# Shaping a minibinder against SecD

The binder covers a surface of SecD where nonpolar helical side chains lie beside a short, exposed strand, with charged residues around the rim. Such a surface offers both side chains to pack against and backbone groups for hydrogen bonding. The target is the preprotein translocase subunit SecD from Pseudomonadota, possibly a single domain of it, and the minibinder has 70 residues.

Target sequence: MRAEDILPDDMHQIEKDGTVIRKGSVGAFLANAKHWSDPATPPAERATAERDILEAFPALRALGLFEVLAVRDPALQRLLDAG

Starting binder: GPESLEDELVSEEDFIALFEIKAPDSAPRRLEQQLQEAVEEAKRAGNEEAARELRVLLRAVERLRERAAQ

Predicted complex (target, then binder):
């Protein structure tokens, strides 16, 4: 496990627009998942959210979340399985 | 921008809405232990923001475990 794959790694903490956002953070995953699942989301924004979900996924996986938890939305689960 | 960090924080409700426990009693307590350890490590490293986010995550997992046990 590389340090950059763990959420509480201060070497991978990044700041975006004055807000502390860690690479692959749970918050980013949640926000993008909501946006991706919203049928009103424009296609270009949905594609961006999809890319960002898949970029965050390894960090959440490294925390061990998916050994205990599953996503409720089958469409989202298929996205994660394909990625 | 300096838009509020409160607007960017991890939401327990959003987490609970997105995730469910795969099986009651599988390993949610072990995940909680791992998250508690991660909180302490973040505090030791001086990373208060990481510690705060991990505490929210820990609470969300605890609530999911309680719901699954009913």
């Amino acid at each position: 496990m590389r340090a950059e794959d763990i959420l509480p790694d201060d070497m991978h903490q990044i700041e975006k627009d004055g807000t502390v956002i860690r690479k692959g953070s749970v918050g980013a995953f949640l926000a993008n998942a909501k946006h991706w699942s919203d049928p009103a989301t424009p296609p270009a924004e949905r594609a961006t959210a999809e890319r960002d979900i898949l970029e965050a996924f390894p960090a959440l996986r490294a925390l061990g979340l998916f050994e205990v938890l599953a996503v409720r939305d089958p469409a989202l689960q298929r996205l994660l399985d394909a990625g | 921008g300096p838009e509020s960090l409160e607007d960017e924080l991890v939401s327990e409700e959003d987490f609970i809405a997105l995730f469910e426990i795969k099986a009651p009693d599988s390993a949610p307590r072990r995940l909680e232990q791992q998250l508690q350890e991660a909180v302490e490590e973040a505090k030791r490293a001086g990373n208060e923001e990481a510690a705060r986010e991990l505490r929210v995550l820990l609470r969300a997992v605890e609530r999911l475990r309680e719901r699954a046990a009913q």

All structures and outcomes here come from computation, with nothing measured in the laboratory. Each trial makes several substitutions in the current lead, the best design so far, and is compared with it. The starting binder is the first lead.

## The binder's strand and its flanks

Trial 1, I21Y/K22Y/E49Y, is predicted to bind far worse. In the current lead, binder I21 rests on target L69, while binder K22, just past the strand, hydrogen-bonds to the backbone of target F66 and V68. Binder E49 has no steady partner. Bulky rings may fit poorly along this edge, but the variant cannot be placed reliably, so its contacts are unknown.

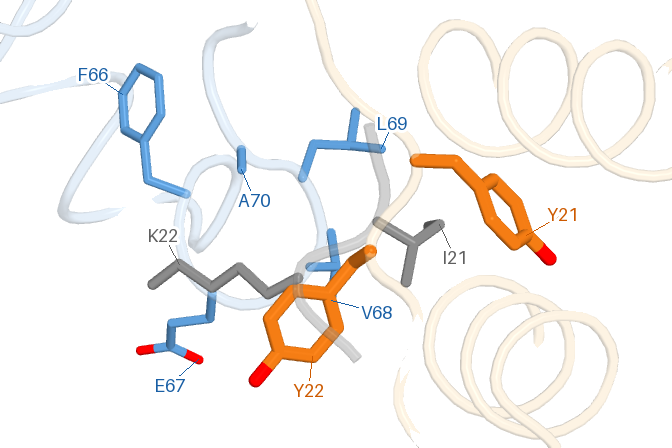
K22Y and I21Y beside target F66 to A70, with old side chains in gray, new ones in orange and target residues in blue. Each close-up shows one of several predicted models, with close polar atoms joined by dashes; a bond that most other predictions lack is treated as absent in the text.

Trial 2, K22Y/L31K, also scores far below the current lead. Binder L31, in the third helix, normally packs against target L65 and V68. Lysine would bring a charge to that nonpolar patch, a plausible cost, though no dependable pose emerges and K22Y may share the blame.

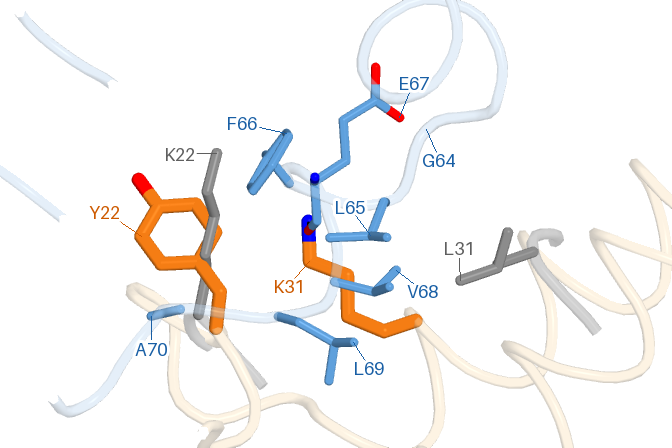
K22Y and L31K with the target segment from G64 to A70.

Trial 3, F19E/K22V/R67Y, is computed to be strongly unfavorable. Binder F19 reaches from the strand into a cluster of target F29, F66, L69 and V71, where a carboxylate would probably be costly to bury. Replacing binder R67 removes a positive charge near target R72, but any benefit is hidden, and the variant's position is uncertain.

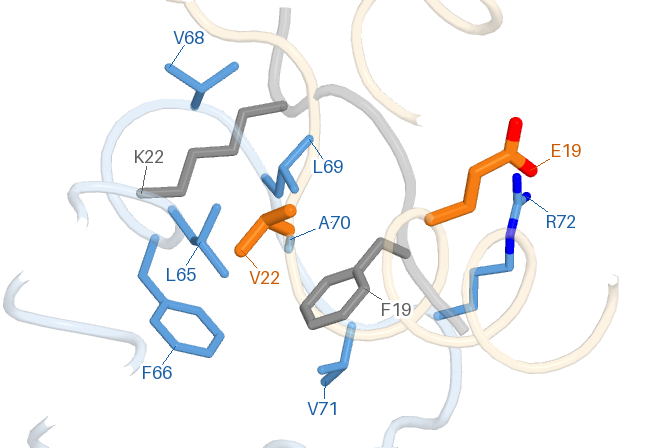
K22V and F19E, overlaid on the earlier pose, near target F66, V68, L69 and V71.

With E20V/N47I/E53L in trial 4, the modelled interface deteriorates sharply. Binder V20 keeps the backbone hydrogen bond to target A70 but loses the glutamate's salt bridge to target R72. The new I47 and L53 reach target H12 and K23, respectively, while binder D14 and I21 lose their packing. Added nonpolar contacts do not guarantee a net gain.

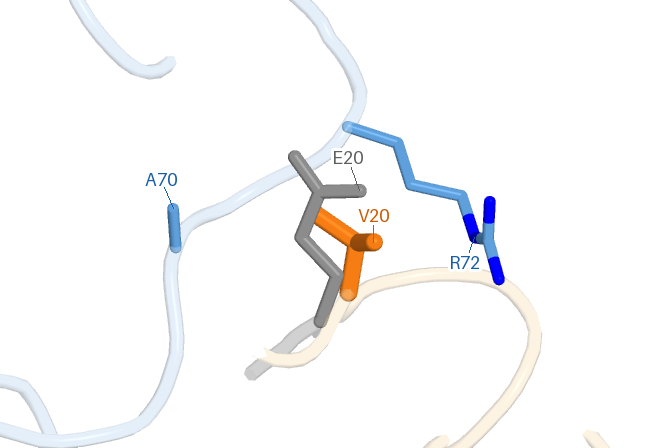
E20V next to target A70 and R72.

Trial 5, I21P/E53Q, is predicted to be strongly deleterious. Binder Q53 gains a hydrogen bond to the backbone of target V26, but P21 only grazes target L69, and binder P28 loses its packing against target V68. Proline restricts the backbone and may distort the short strand.

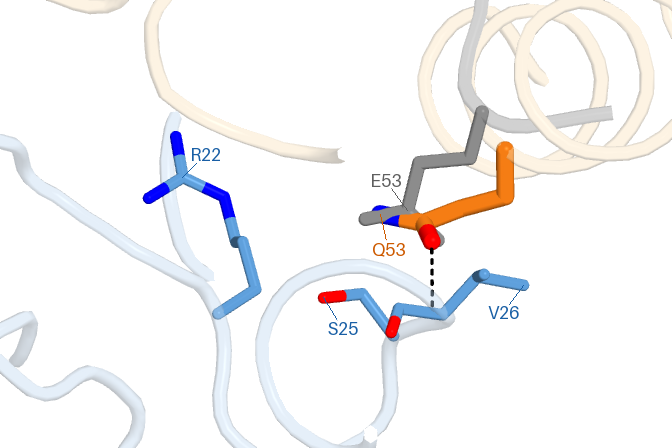
E53Q near target R22, S25 and V26, with the old binder overlaid on the new pose.

## Where the second helix meets the strand

Trial 6, E8A/L18F/E20I, scores below the current lead. Binder L18, ending the second helix, lies against target F29, L30, A33 and L76. Phenylalanine trades target F29 and L76 for K34, suggesting that the ring sits differently. Binder I20 also gives up the salt bridge to target R72, and A8 makes only glancing contact.

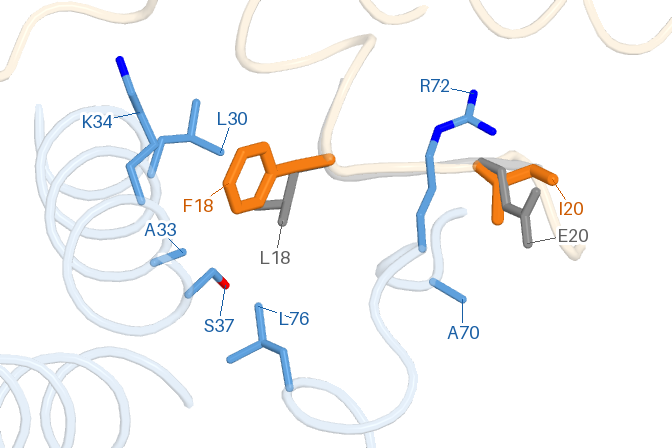
L18F and E20I among target L30, A33, K34, A70, R72 and L76.

Trial 7, V10N/L18E/E49V, is predicted to bind worse. Binder N10 loses valine's contact with target V26, and E18 no longer packs against target F29 or A33. The binder shifts, with V49 meeting target K23. A likely cost is the placing of polar groups where nonpolar ones covered the target's helix.

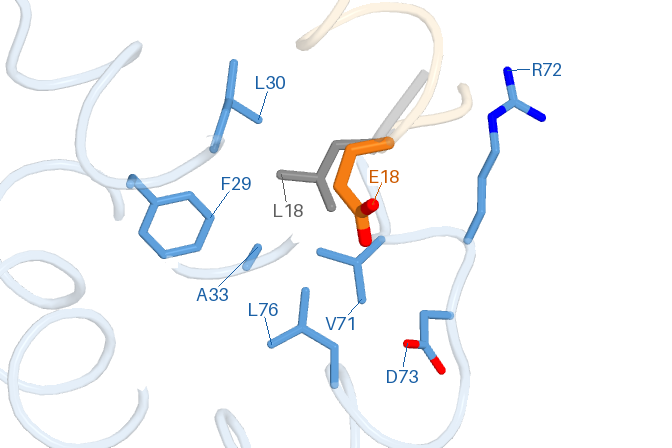
L18E with target F29, L30, A33, R72 and L76.

Trial 8, G1L/F19Q/S26I, is computed to be highly unfavorable. No binding arrangement can be assigned with confidence. Binder G1 and S26 have no regular target contacts in the current lead, so suspicion falls on F19Q: even an uncharged polar group seems a poor replacement for the ring.

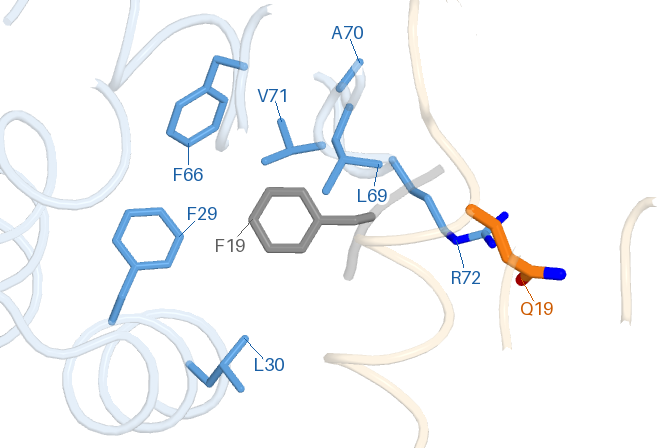
F19Q, overlaid on the earlier pose, among target F29, F66, L69 and V71.

In trial 9, E3T/A17K/E53Y, the modelled interface deteriorates. Binder position 3 still lacks a steady partner, K17 preserves the backbone hydrogen bond to target R72, and Y53 adds a hydrogen bond to the backbone of target V26. Binder I21 loses its packing against target L69, but the contacts offer no clear cause.

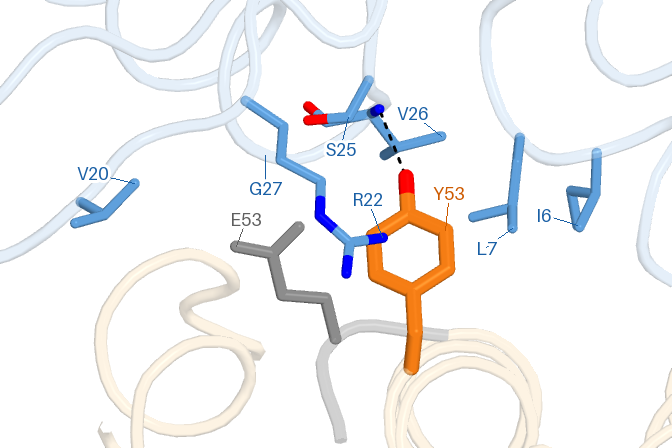
E53Y near target R22, S25, V26 and G27.

Trial 10, F19Y/I21T/A27L, is predicted to bind much worse. Tyrosine adds a hydroxyl to a ring in nonpolar surroundings, threonine offers less hydrocarbon to target L69, and leucine enlarges a residue that skims target V68. Any of these could matter, and the variant's placement is too uncertain to decide.

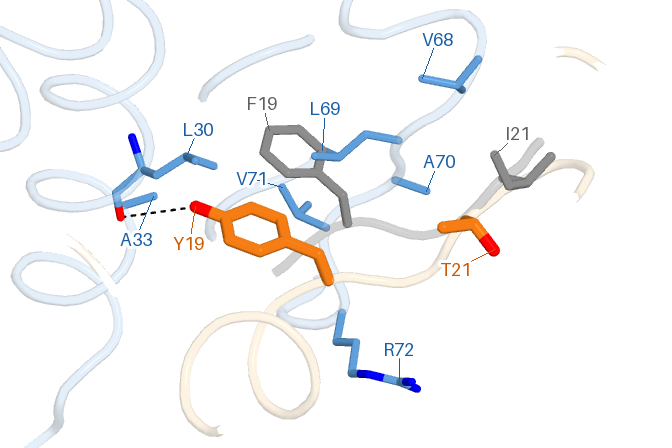
F19Y and I21T beside target L30, A33 and V68 to R72.

Trial 11, L5F/E20D, is predicted to be neutral, so the starting binder remains the current lead. The shorter binder D20 retains both the backbone bond to target A70 and the salt bridge to target R72, while F5 finds no steady partner. The pose shifts, and binder I16 and A17 lose their hydrogen bonds to target R72 without evident net cost.

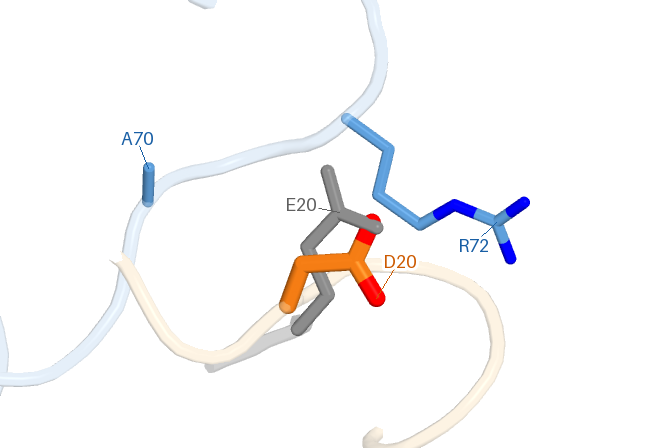
E20D alongside target A70 and R72.

## The strand edge and the third and fourth helices

Trial 12, E20R/A50L, is predicted to bind far better and becomes the current lead. In the fourth helix, binder A50 has no steady contact, whereas L50 reaches target I14, I21 and K23. Binder R20 loses the salt bridge to target R72 but packs against target A70 and R72 and keeps its backbone bond. Binder L35 now meets target L63, and binder E41 forms a salt bridge with target K16. Covering an additional nonpolar patch plausibly explains the gain, although neither substitution is tested alone.

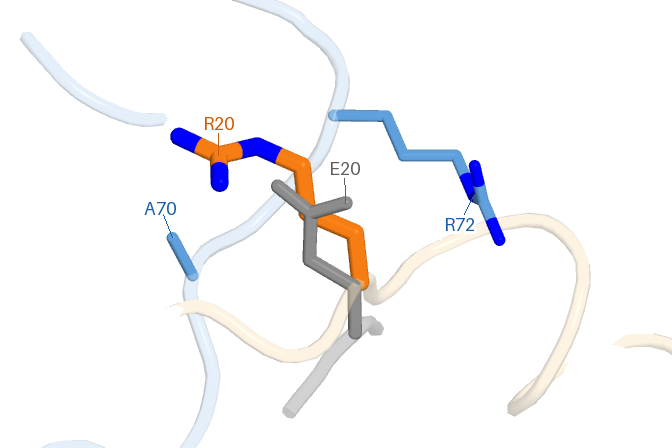
E20R with target A70 and R72.

Trial 13, E6D/L18V/Q34R, scores about level with this lead and is not kept. Binder V18 exchanges target F29 for L30 while preserving its backbone bond to target R72. Binder R34 adds a hydrogen bond to the backbone of target A62, D6 stays uninvolved, and L50 loses target I21. Gains and losses may cancel.

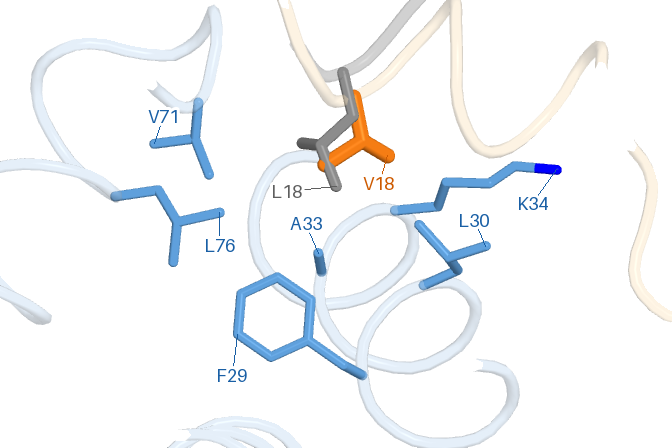
L18V among target F29, L30, A33 and V71.

Trial 14, R20E/E49F, is predicted to be neutral, leaving the current lead unchanged. Binder E20 recovers its salt bridge to target R72, while F49 packs against target K23 but loses the salt bridge that E49 makes there. These effects may offset each other, or arginine at position 20 may contribute little to the gain in trial 12.

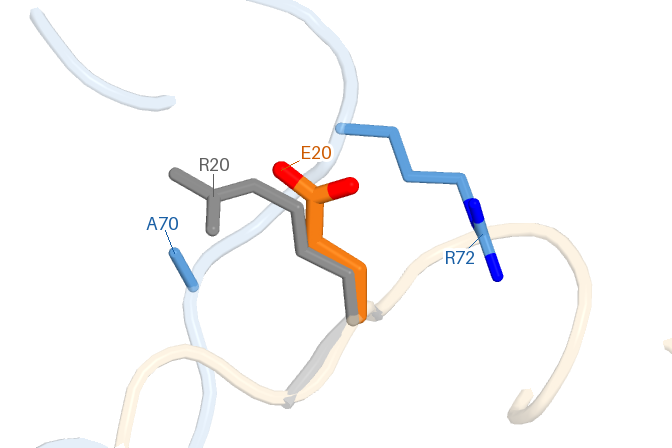
R20E facing target A70 and R72.

Trial 15, A17Q/L18S/R20L, is computed to be strongly unfavorable. Binder positions 17 and 18 lose their hydrogen bonds to target R72, and position 20 loses its bond to target A70. Serine also gives up leucine's packing against target F29, A33 and V71. Although these hydrogen bonds use the backbone, side-chain packing probably helps to align them.

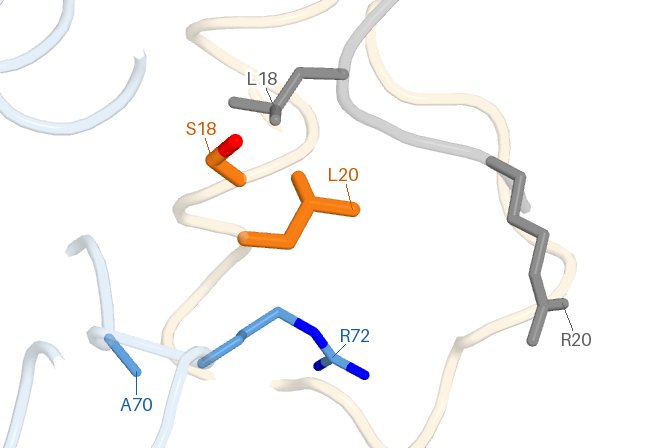
R20L and L18S near target A70 and R72, with the old binder overlaid on the new pose.

Trial 16, A45V/L64A, is predicted to bind worse. Binder V45 touches target H12 just as alanine does, while shortening binder L64 removes only marginal contact with target L69 and R72. Contacts elsewhere rearrange in both directions, and none clearly explains the decline.

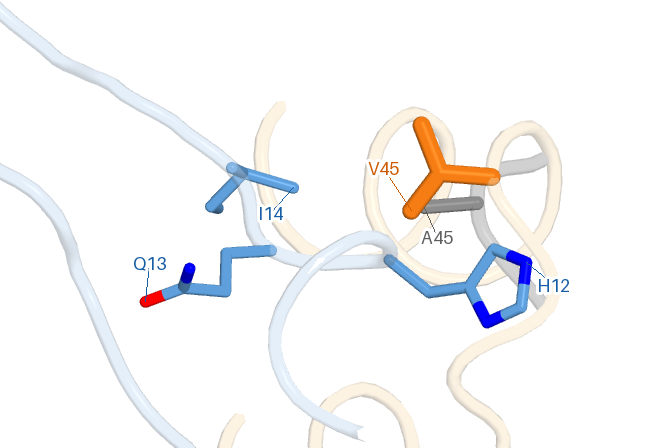
A45V beside target H12, Q13 and I14.

With I16L/I21P/L50A in trial 17, the modelled interface deteriorates greatly. Binder L16 keeps its backbone bond, but A50 no longer reaches target I14, I21 or K23, and the contacts gained by binder L35 and E41 disappear. This supports a role for L50, with the caution that I21P also features in the large loss of trial 5.

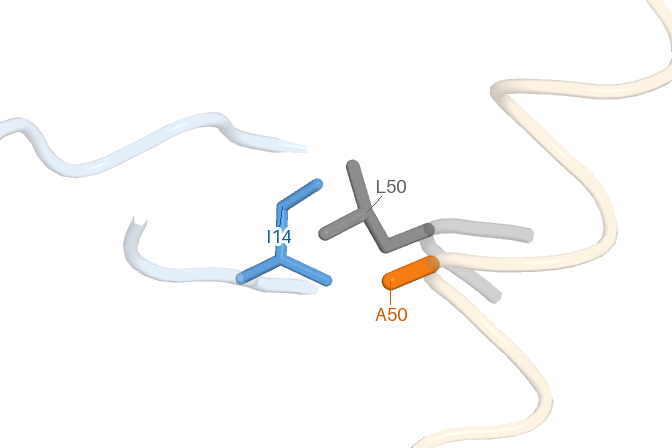
L50A near target I14, with the old binder overlaid on the new pose.

## The central nonpolar patch and the adjoining loop

Trial 18, L18V/A23K/P28V, is predicted to be beneficial, and all three substitutions join the current lead. Binder K23 adds packing against target V68, presumably through the hydrocarbon part of lysine, and V28 preserves proline's contact with the same residue. Binder V18 sits against target L30 and A33, and binder F19 also gains target L30. Since L18V occurs in neutral trial 13, the gain may come from the other two substitutions or from the combination.

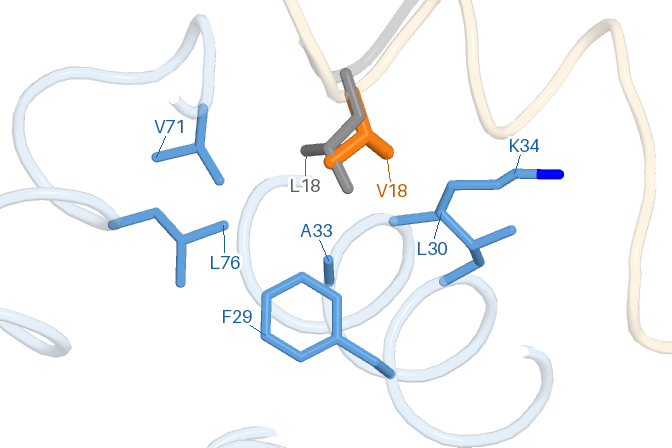
L18V with target F29, L30, A33, K34 and V71.

Trial 19, D14E/F19L/R20E, scores far below the current lead. Binder E14 keeps the salt bridge to target K34, and E20 regains one to target R72. Binder L19 still touches target F66, L69 and V71 but loses target F29 and L30. With R20E tolerated in trial 14, the likeliest cause is that leucine underfills the ring's site.

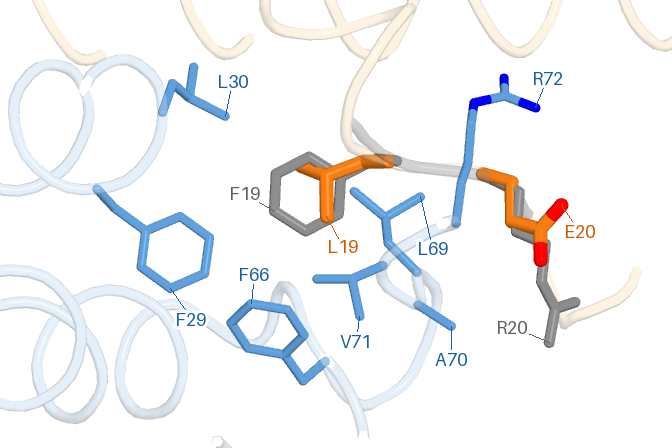
F19L and R20E among target F29, L30, F66, L69, V71 and R72.

## The whole interface

The best design is that of trial 18. It carries L18V/E20R/A23K/P28V/A50L and is predicted to bind far better than the starting binder, with a confidently modelled interface.

Final binder: GPESLEDELVSEEDFIAVFRIKKPDSAVRRLEQQLQEAVEEAKRAGNEELARELRVLLRAVERLRERAAQ

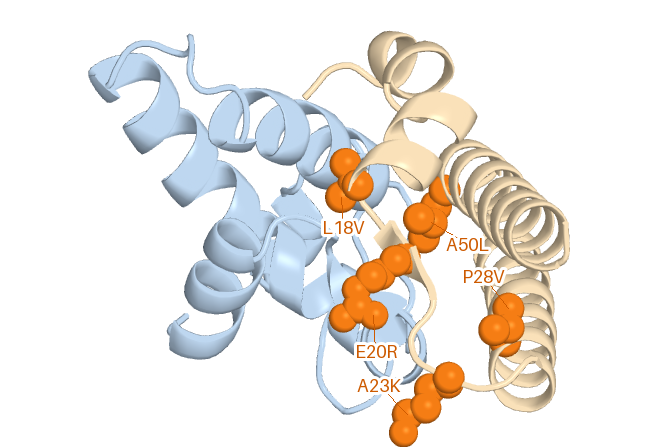
The final complex, with the target in pale blue, the binder in pale orange and side chains that differ from the start as orange spheres.

The predictions favor a binder whose backbone pairs with target R72, A70 and V68 through positions 18, 20 and 22, with phenylalanine at position 19 filling the adjacent nonpolar cluster. Every variant with a charged, polar or smaller residue there, including tyrosine, fares far worse. Binder position 18 suits leucine or valine, while I21 and K22 are best retained. Position 20 accepts either charge, whereas variants with valine, isoleucine or leucine there all score lower.

Farther out, the predictions favor leucine at binder position 50 against target I14, I21 and K23, and hydrocarbon contact with target V68 from binder positions 23, 28 and 31. Binder D14 and E41 supply acidic partners for target K34 and K16, and binder E53 hydrogen-bonds to the target backbone from G24 to G27. Because substitutions always come in groups, these preferences are inferences. They argue against proline in the strand, polar replacements for the nonpolar residues at binder positions 10, 18, 19 and 31, and gaining contacts at the rim at the expense of central packing.